Antibody side chains against a lipoyl-binding domain

The target was a lipoyl-binding domain-containing protein from Chloroflexota, possibly a single domain of it: MALIEVKMPKYGMTMTHGIIAKWHVSEGDHIEKGQPLLTIETEKVSTDLEAPASGTVVELTFAQDDEAEVGAVIAYIEES

The starting antibody Fv, with heavy (HC) and light (LC) chains each numbered sequentially: VH: QVQLVQSGGGLVKPGGSLRLSCAASGFNFRYSLMSWIRQAPGKGLEWVSDIQRGSDPAEYADFVKGRLTISRDNVKNSMYLHMNSLRVEDTAVYYCARFTPSKAVWGQGTLVTVSA VL: EIVMTQSPGTLSLSPGETATLSCRASQMVSGFYLAWYQQRRGQAPRLLIYGASKRYTDTPDRFRGSGSGTDFILTISRLEPEDFAVYYCQYRDDGPLTFGQGTKLEIK

In silico complex, binder last:
Amino acid sequence: MALIEVKMPKYGMTMTHGIIAKWHVSEGDHIEKGQPLLTIETEKVSTDLEAPASGTVVELTFAQDDEAEVGAVIAYIEES
Amino acid sequence: QVQLVQSGGGLVKPGGSLRLSCAASGFNFRYSLMSWIRQAPGKGLEWVSDIQRGSDPAEYADFVKGRLTISRDNVKNSMYLHMNSLRVEDTAVYYCARFTPSKAVWGQGTLVTVSA
Amino acid sequence: EIVMTQSPGTLSLSPGETATLSCRASQMVSGFYLAWYQQRRGQAPRLLIYGASKRYTDTPDRFRGSGSGTDFILTISRLEPEDFAVYYCQYRDDGPLTFGQGTKLEIK
Repeated sequence: MALIEVKMPKYGMTMTHGIIAKWHVSEGDHIEKGQPLLTIETEKVSTDLEAPASGTVVELTFAQDDEAEVGAVIAYIEES
Repeated sequence: QVQLVQSGGGLVKPGGSLRLSCAASGFNFRYSLMSWIRQAPGKGLEWVSDIQRGSDPAEYADFVKGRLTISRDNVKNSMYLHMNSLRVEDTAVYYCARFTPSKAVWGQGTLVTVSA
Repeated sequence: EIVMTQSPGTLSLSPGETATLSCRASQMVSGFYLAWYQQRRGQAPRLLIYGASKRYTDTPDRFRGSGSGTDFILTISRLEPEDFAVYYCQYRDDGPLTFGQGTKLEIK
């Protein structure tokens, strides 16, 4: 079993943080690799970030509507 | 409901040993980062130790290295603080806690008294 | 290690007044990891504010967090009797968790 870190991605050269517009899952949910995990909003872009692995959502580190810095861990997944 | 329930405190003489327990429920305990925090009587909150989400080494405050050991039992959903070579200055209420940037859960606290 | 220094150590006020509590970091920090806790006598601390300015669940709107960089402020408007307690700021990014030494808010 592996613990997978999901980090706030960088979508542009000047991006320093993103807004978690919507979580598509709750802690304890099962998620499949490629499934939309959350919607991230930036100054220019609104896009889904997909789960990088299948497993159980251990932790959603920031709440919906929170800002998180690029590179911050925003979720943990226990890979199945 | 997310909950941390503590036990295991008490009175011990200097040089003695004690084990504190923290039972978790309502969240994924196995891969949660967990902390011990202490508070001496009339004093502030002081970080003691973290146990990491996976197999990474536990971390300890400088003042407790070598005397206190944190561990977890994922079958029992419990975290422990193994306390050895206790000193009078270790007298405090010890809290287990789970912190994320957006959440915090505290146990109710366990008093440890180290007195001759 | 990042050191969080709170001021004042003790603040004496009356119900209905406004309290201003300061927390200063020893270096520039991200407010996304800055939290404020309340501890009433005989109780465990509880989270009030996270991300420097966001109210946690059930935190009354008279509690307001602000600041960035090295300087962070907790403002408590229209003080209620239950607000007279000790307040701690907390910081952790990926280093050791640190608390300020606390500000005791006591009734005048």

Nothing here was measured; every structure and outcome is a prediction.

The first variant, HC Y31R + R53S, had sharply diminished predicted binding. In the starting baseline, HC Tyr31 in CDR-H1 lay against target Leu3, Val58 and Glu78, while HC Arg53 in CDR-H2 formed a salt bridge with Glu59, hydrogen-bonded to Tyr76 and touched Leu3. The variant had no reliable pose. Losing either the ring or the bridge could have been responsible.

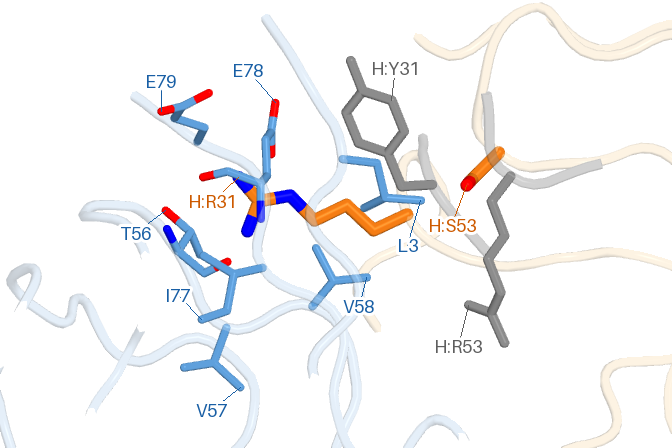
HC Y31R + R53S overlaid on the earlier pose near target Leu3, Val58 and Glu78, with old side chains gray, new ones orange and target residues blue. In every panel, a dashed line is a polar contact in that particular model; the text counts only contacts that most of the models share.

Following HC R30F + R53I and LC Y33M + Y50N, predicted binding was greatly reduced, with no dependable pose. HC Arg30 and LC Tyr33 had only grazed the target, but HC Arg53 had paired with target Glu59, and the framework residue LC Tyr50 had packed against and hydrogen-bonded to Asp66. Isoleucine cannot form a salt bridge and asparagine offers little packing surface, though no single swap could be blamed.

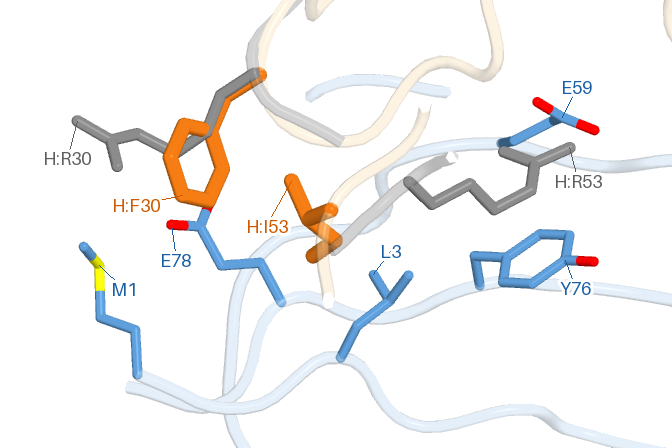
HC R53I + R30F overlaid on the earlier pose near target Glu59, Tyr76 and Glu78.

For HC N28F, the binding outlook was likely positive. The asparagine in CDR-H1 had touched only target Val58, whereas phenylalanine covered Gly28, Thr56 and Val58, although HC Tyr31 gave up its own Val58 contact. A broad nonpolar ring probably suited this surface, where glycine leaves the backbone accessible. This variant became the baseline.

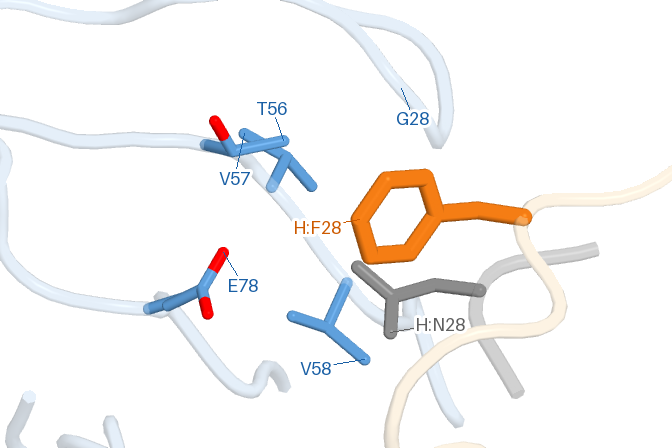
HC N28F beside target Gly28, Thr56 and Val58.

The HC F28M variant roughly preserved predicted binding. Methionine still reached target Thr56 and Val58 but missed Gly28, suggesting that nonpolar bulk mattered more than aromaticity. The baseline kept phenylalanine.

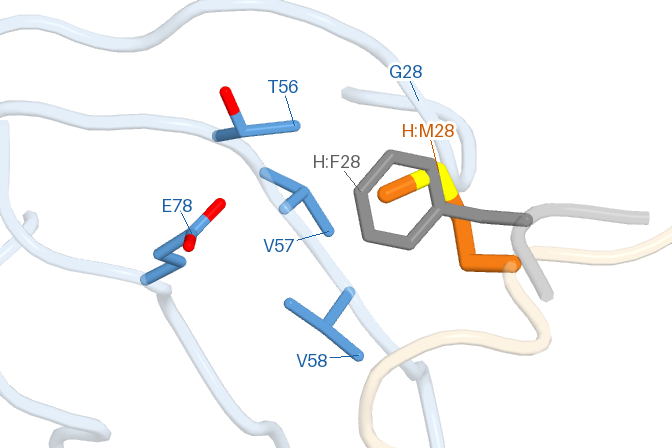
HC F28M beside target Gly28, Thr56 and Val58.

After HC S32L + LC Y33F, predicted binding fell steeply and the pose was uncertain. HC Ser32 had made no lasting target contact, and LC Tyr33 in CDR-L1 had only brushed target Phe62, Glu69 and Ala72. Such faint contacts did not explain the loss; leucine may have crowded its loop, or the tyrosine hydroxyl may have mattered.

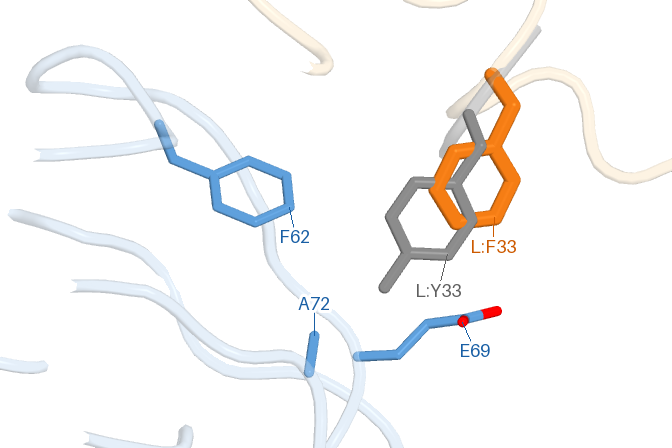
LC Y33F near target Phe62, Glu69 and Ala72.

The outlook for HC Y31F was likely neutral. Both rings packed against target Glu78, so the hydroxyl seemed dispensable in this baseline. Tyrosine stayed.

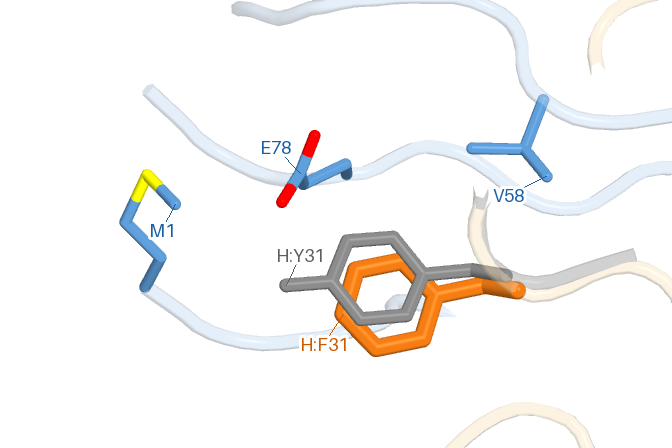
HC Y31F near target Met1, Val58 and Glu78.

The HC Y31R variant showed severely diminished predicted binding. The ring that had rested on target Glu78 was gone, and no convincing pose remained. Arginine might seem a natural partner for glutamate, but this position apparently needed flat packing surface more than charge.

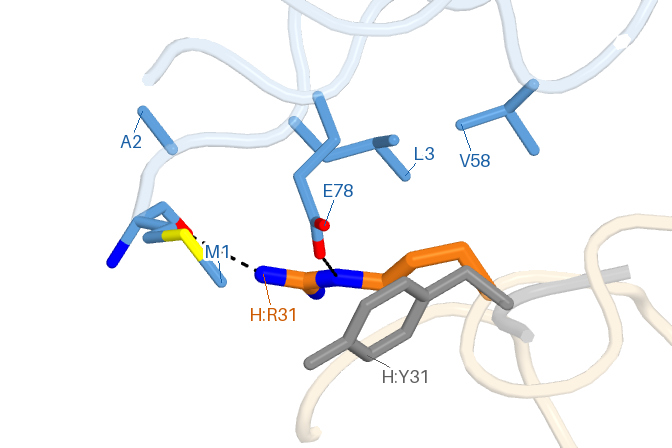
HC Y31R near target Leu3, Val58 and Glu78.

Following HC S32A + LC S30A, predicted binding was enhanced. Neither serine nor alanine at HC 32 held the target steadily. In CDR-L1, LC Ser30 had hydrogen-bonded to target Glu69, which alanine scarcely reached. However, LC Tyr33 now packed against Glu69 and HC Tyr31 regained Val58, while HC Thr100 loosened from Glu59. The small swaps may have let neighbouring rings settle better. Both entered the baseline.

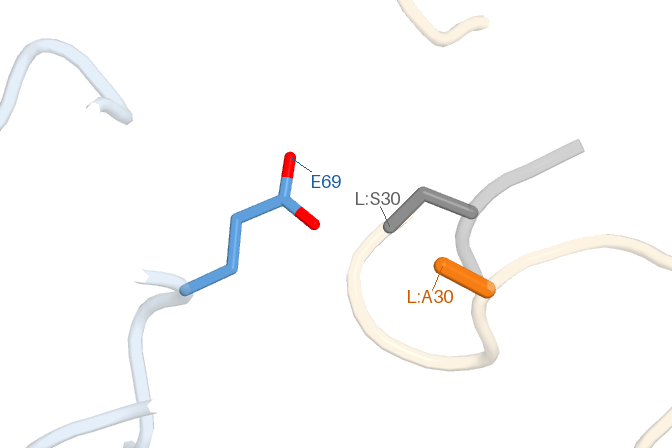
LC S30A beside target Glu69.

For HC F28V + Y31N + P101V with LC Y33H, the outlook was strongly negative, and no pose was trustworthy. HC Phe28 and Tyr31 had covered the target's Val58 patch, HC Pro101 in CDR-H3 had rested on Thr61 and Phe62, and LC Tyr33 had engaged Glu69. Shrinking three aromatic side chains and removing a rigid proline probably cost both packing and loop shape.

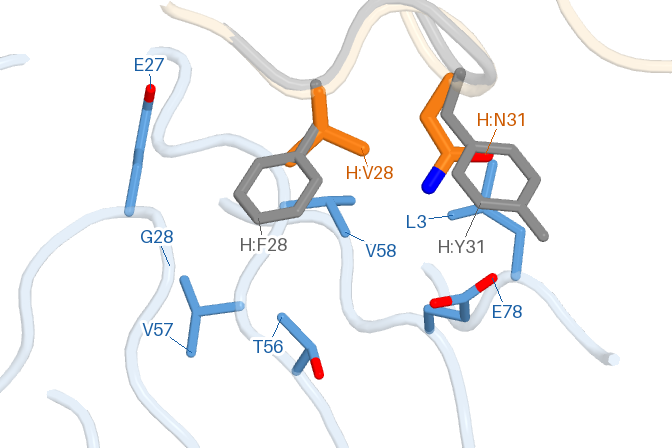
HC Y31N + F28V overlaid on the earlier pose near target Leu3, Thr56, Val58 and Glu78.

The LC Y33K variant had much weaker predicted binding. Tyrosine had both packed against target Glu69 and hydrogen-bonded to it. Lysine kept no stable contact despite its complementary charge, and neighbouring LC Phe32 lost target Ala68. The ring probably positioned its hydroxyl and supported the loop in a way a flexible chain could not.

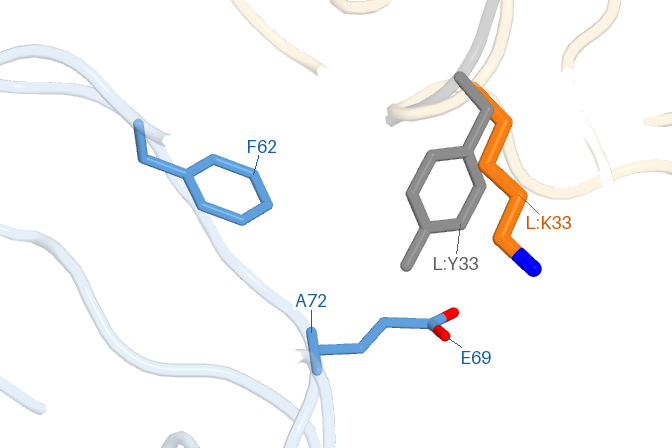
LC Y33K near target Phe62, Glu69 and Ala72.

Following the reversion LC A30S, predicted binding was reduced. Serine recovered its hydrogen bond to target Glu69, but LC Tyr33 stopped packing there. This isolated a benefit of alanine and suggested that the ring's packing was worth more than the serine's bond.

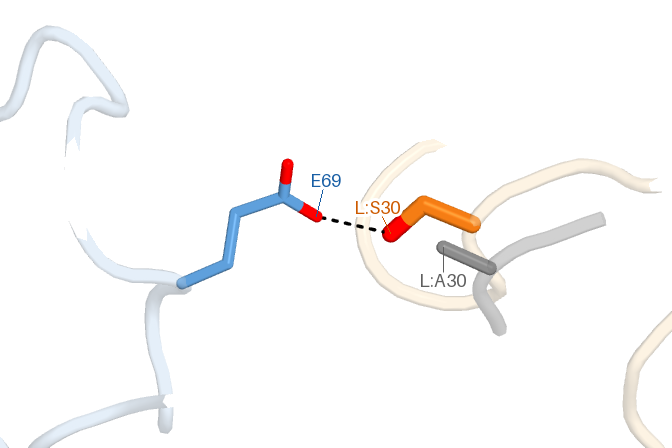
LC A30S beside target Glu69.

The outlook for HC R30K + Y31H was decidedly negative. In this baseline, HC Arg30 formed a salt bridge with target Glu78, while HC Tyr31 hydrogen-bonded to it and packed against Leu3, Val58 and Glu78. The variant could not be placed with confidence. Lysine kept the charge and histidine kept a ring, but the shorter reach or the smaller, more polar ring may have fitted poorly.

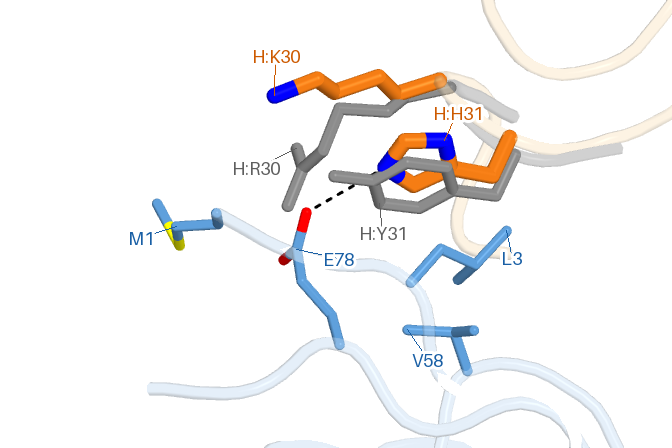
HC Y31H + R30K near target Leu3, Val58 and Glu78.

The HC R30Q + T100R variant had greatly diminished predicted binding and no reliable pose. Glutamine lacked the charge that had paired with target Glu78. HC Thr100 in CDR-H3 had only skimmed target Glu59 and Thr61, and a bulky arginine may have crowded the two HC arginines already serving Glu59. Either swap could have been costly.

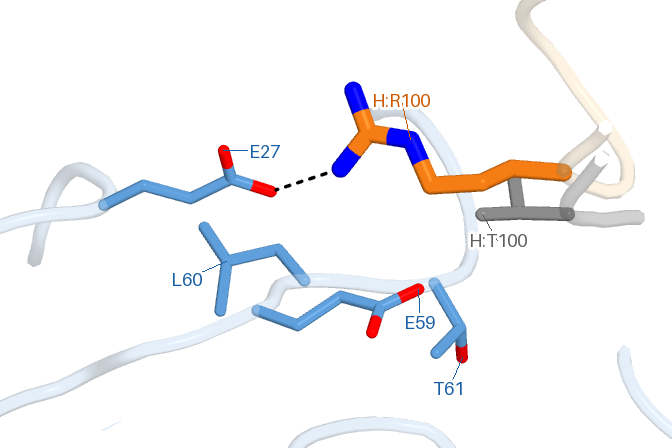
HC T100R near target Glu27, Glu59 and Thr61.

After HC F28N with LC A30S + G31S + K54R, predicted binding dropped heavily, leaving the pose unresolved. The first two swaps undid favorable changes. LC Gly31 had made no regular contact, while LC Lys54 in CDR-L2 had bonded to the backbone of target Asp65 and formed a salt bridge with Asp66. With these swaps combined, arginine's own effect remained unknown.

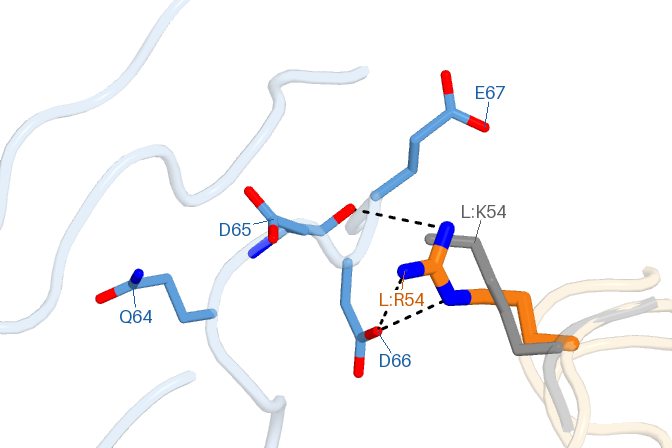
LC K54R near target Asp65 and Asp66.

For HC K103L + LC D93Y, the outlook was very unfavorable. Leucine in CDR-H3 abolished the lysine's salt bridge to target Glu27, and adjacent HC Ser102 lost its hydrogen bond to the Thr61 backbone. Neither residue at LC 93, in CDR-L3, held the target, so the lysine's loss was the likelier cause.

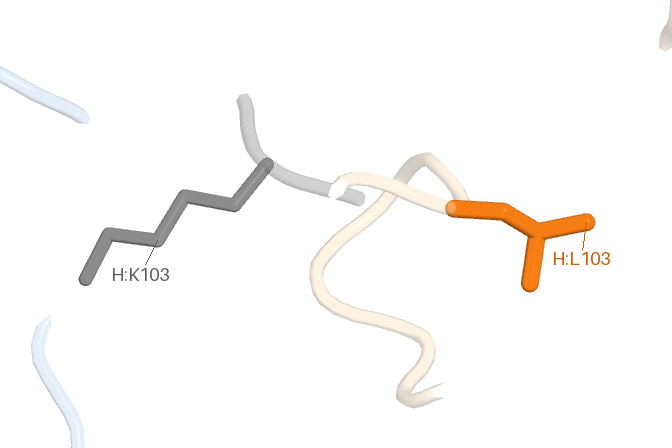
HC K103L with the old binder overlaid on the new pose, where no target residue lies close enough to be drawn.

The LC A30S + G31R variant left predicted binding about level. Serine again bonded to target Glu69, and arginine added a salt bridge to Glu67. Meanwhile LC Tyr33 lost its packing on Glu69, LC Phe32 on Ala68, and HC Tyr31 on Val58. Since A30S alone had been unfavorable, arginine appeared to offset its cost. The baseline was unchanged.

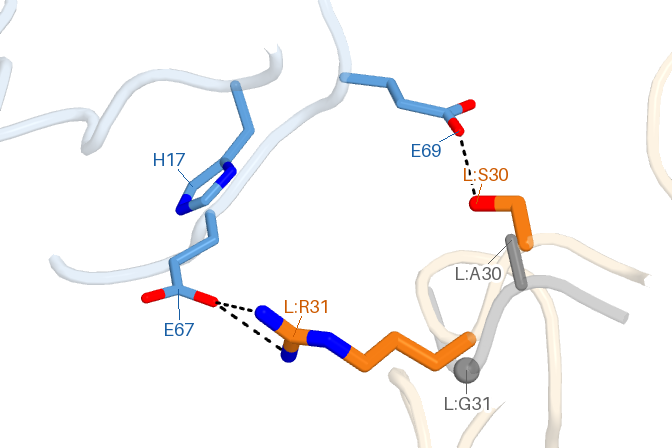
LC A30S + G31R near target His17, Glu67 and Glu69.

Following LC G31R + Y56F + D93Y + L97A, predicted binding was enhanced. LC Arg31 again paired with target Glu67, this time with LC Ala30 retained. LC Tyr93 lightly touched Glu69 and removed a negative charge near an acidic surface, while LC 56 in CDR-L2 and LC 97 in CDR-L3 made no persistent contact before or after. The salt bridge was a plausible contributor, but the gain belonged to the set, and all four swaps were kept.

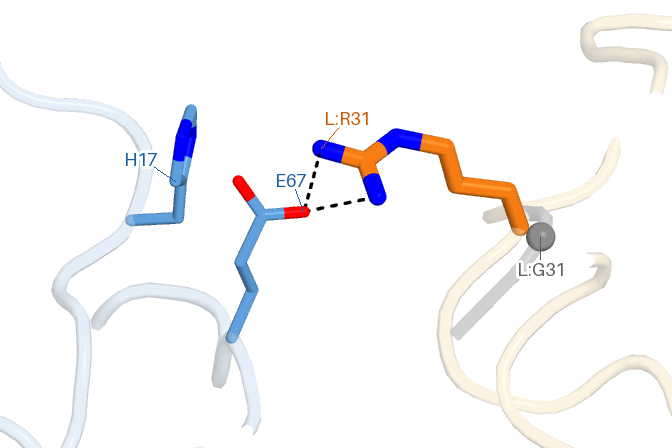
LC G31R near target His17 and Glu67.

This variant was the best overall, with a confidently modelled interface and predicted binding far better than at the start. It carried HC N28F + S32A and LC S30A + G31R + Y56F + D93Y + L97A.

Its sequence was: VH: QVQLVQSGGGLVKPGGSLRLSCAASGFFFRYALMSWIRQAPGKGLEWVSDIQRGSDPAEYADFVKGRLTISRDNVKNSMYLHMNSLRVEDTAVYYCARFTPSKAVWGQGTLVTVSA VL: EIVMTQSPGTLSLSPGETATLSCRASQMVARFYLAWYQQRRGQAPRLLIYGASKRFTDTPDRFRGSGSGTDFILTISRLEPEDFAVYYCQYRYDGPATFGQGTKLEIK

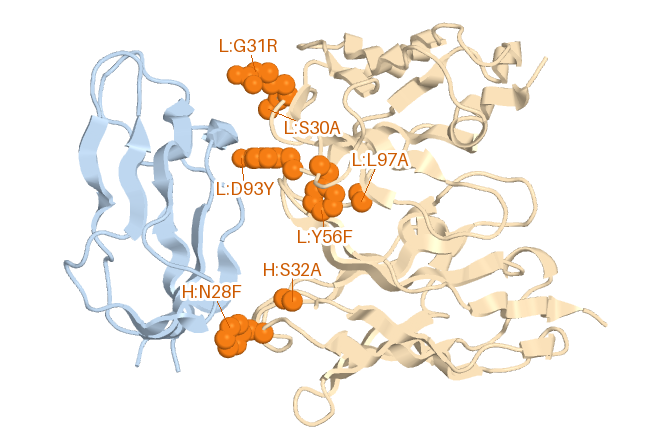
The final complex, with the target pale blue, the binder pale orange and side chains that differ from the start as orange spheres.

The predictions favored nonpolar cover for the target patch around Leu3, Thr56 and Val58: phenylalanine or methionine at HC 28, and tyrosine or phenylalanine at HC 31. The favored design met the acidic residues with positive charges, placing HC Arg30 at Glu78, HC Arg53 and Arg98 at Glu59, HC Lys103 at Glu27, LC Lys54 at Asp66 and LC Arg31 at Glu67, although none was tested alone. HC Pro101 and Ser102 held target Thr61 and Phe62, while LC Phe32, Tyr33 and Tyr50 lay along the stretch from Asp66 to Glu69. Alanine was preferred to serine at LC 30.

The predictions most clearly disfavored trading the rings at HC 31 or LC 33 for long positive side chains, even beside a glutamate. Combinations that removed salt bridges or added bulk at HC 32 or HC 100 also fared poorly. Added charge looked most promising where it reached a free acid and left the aromatic packing intact.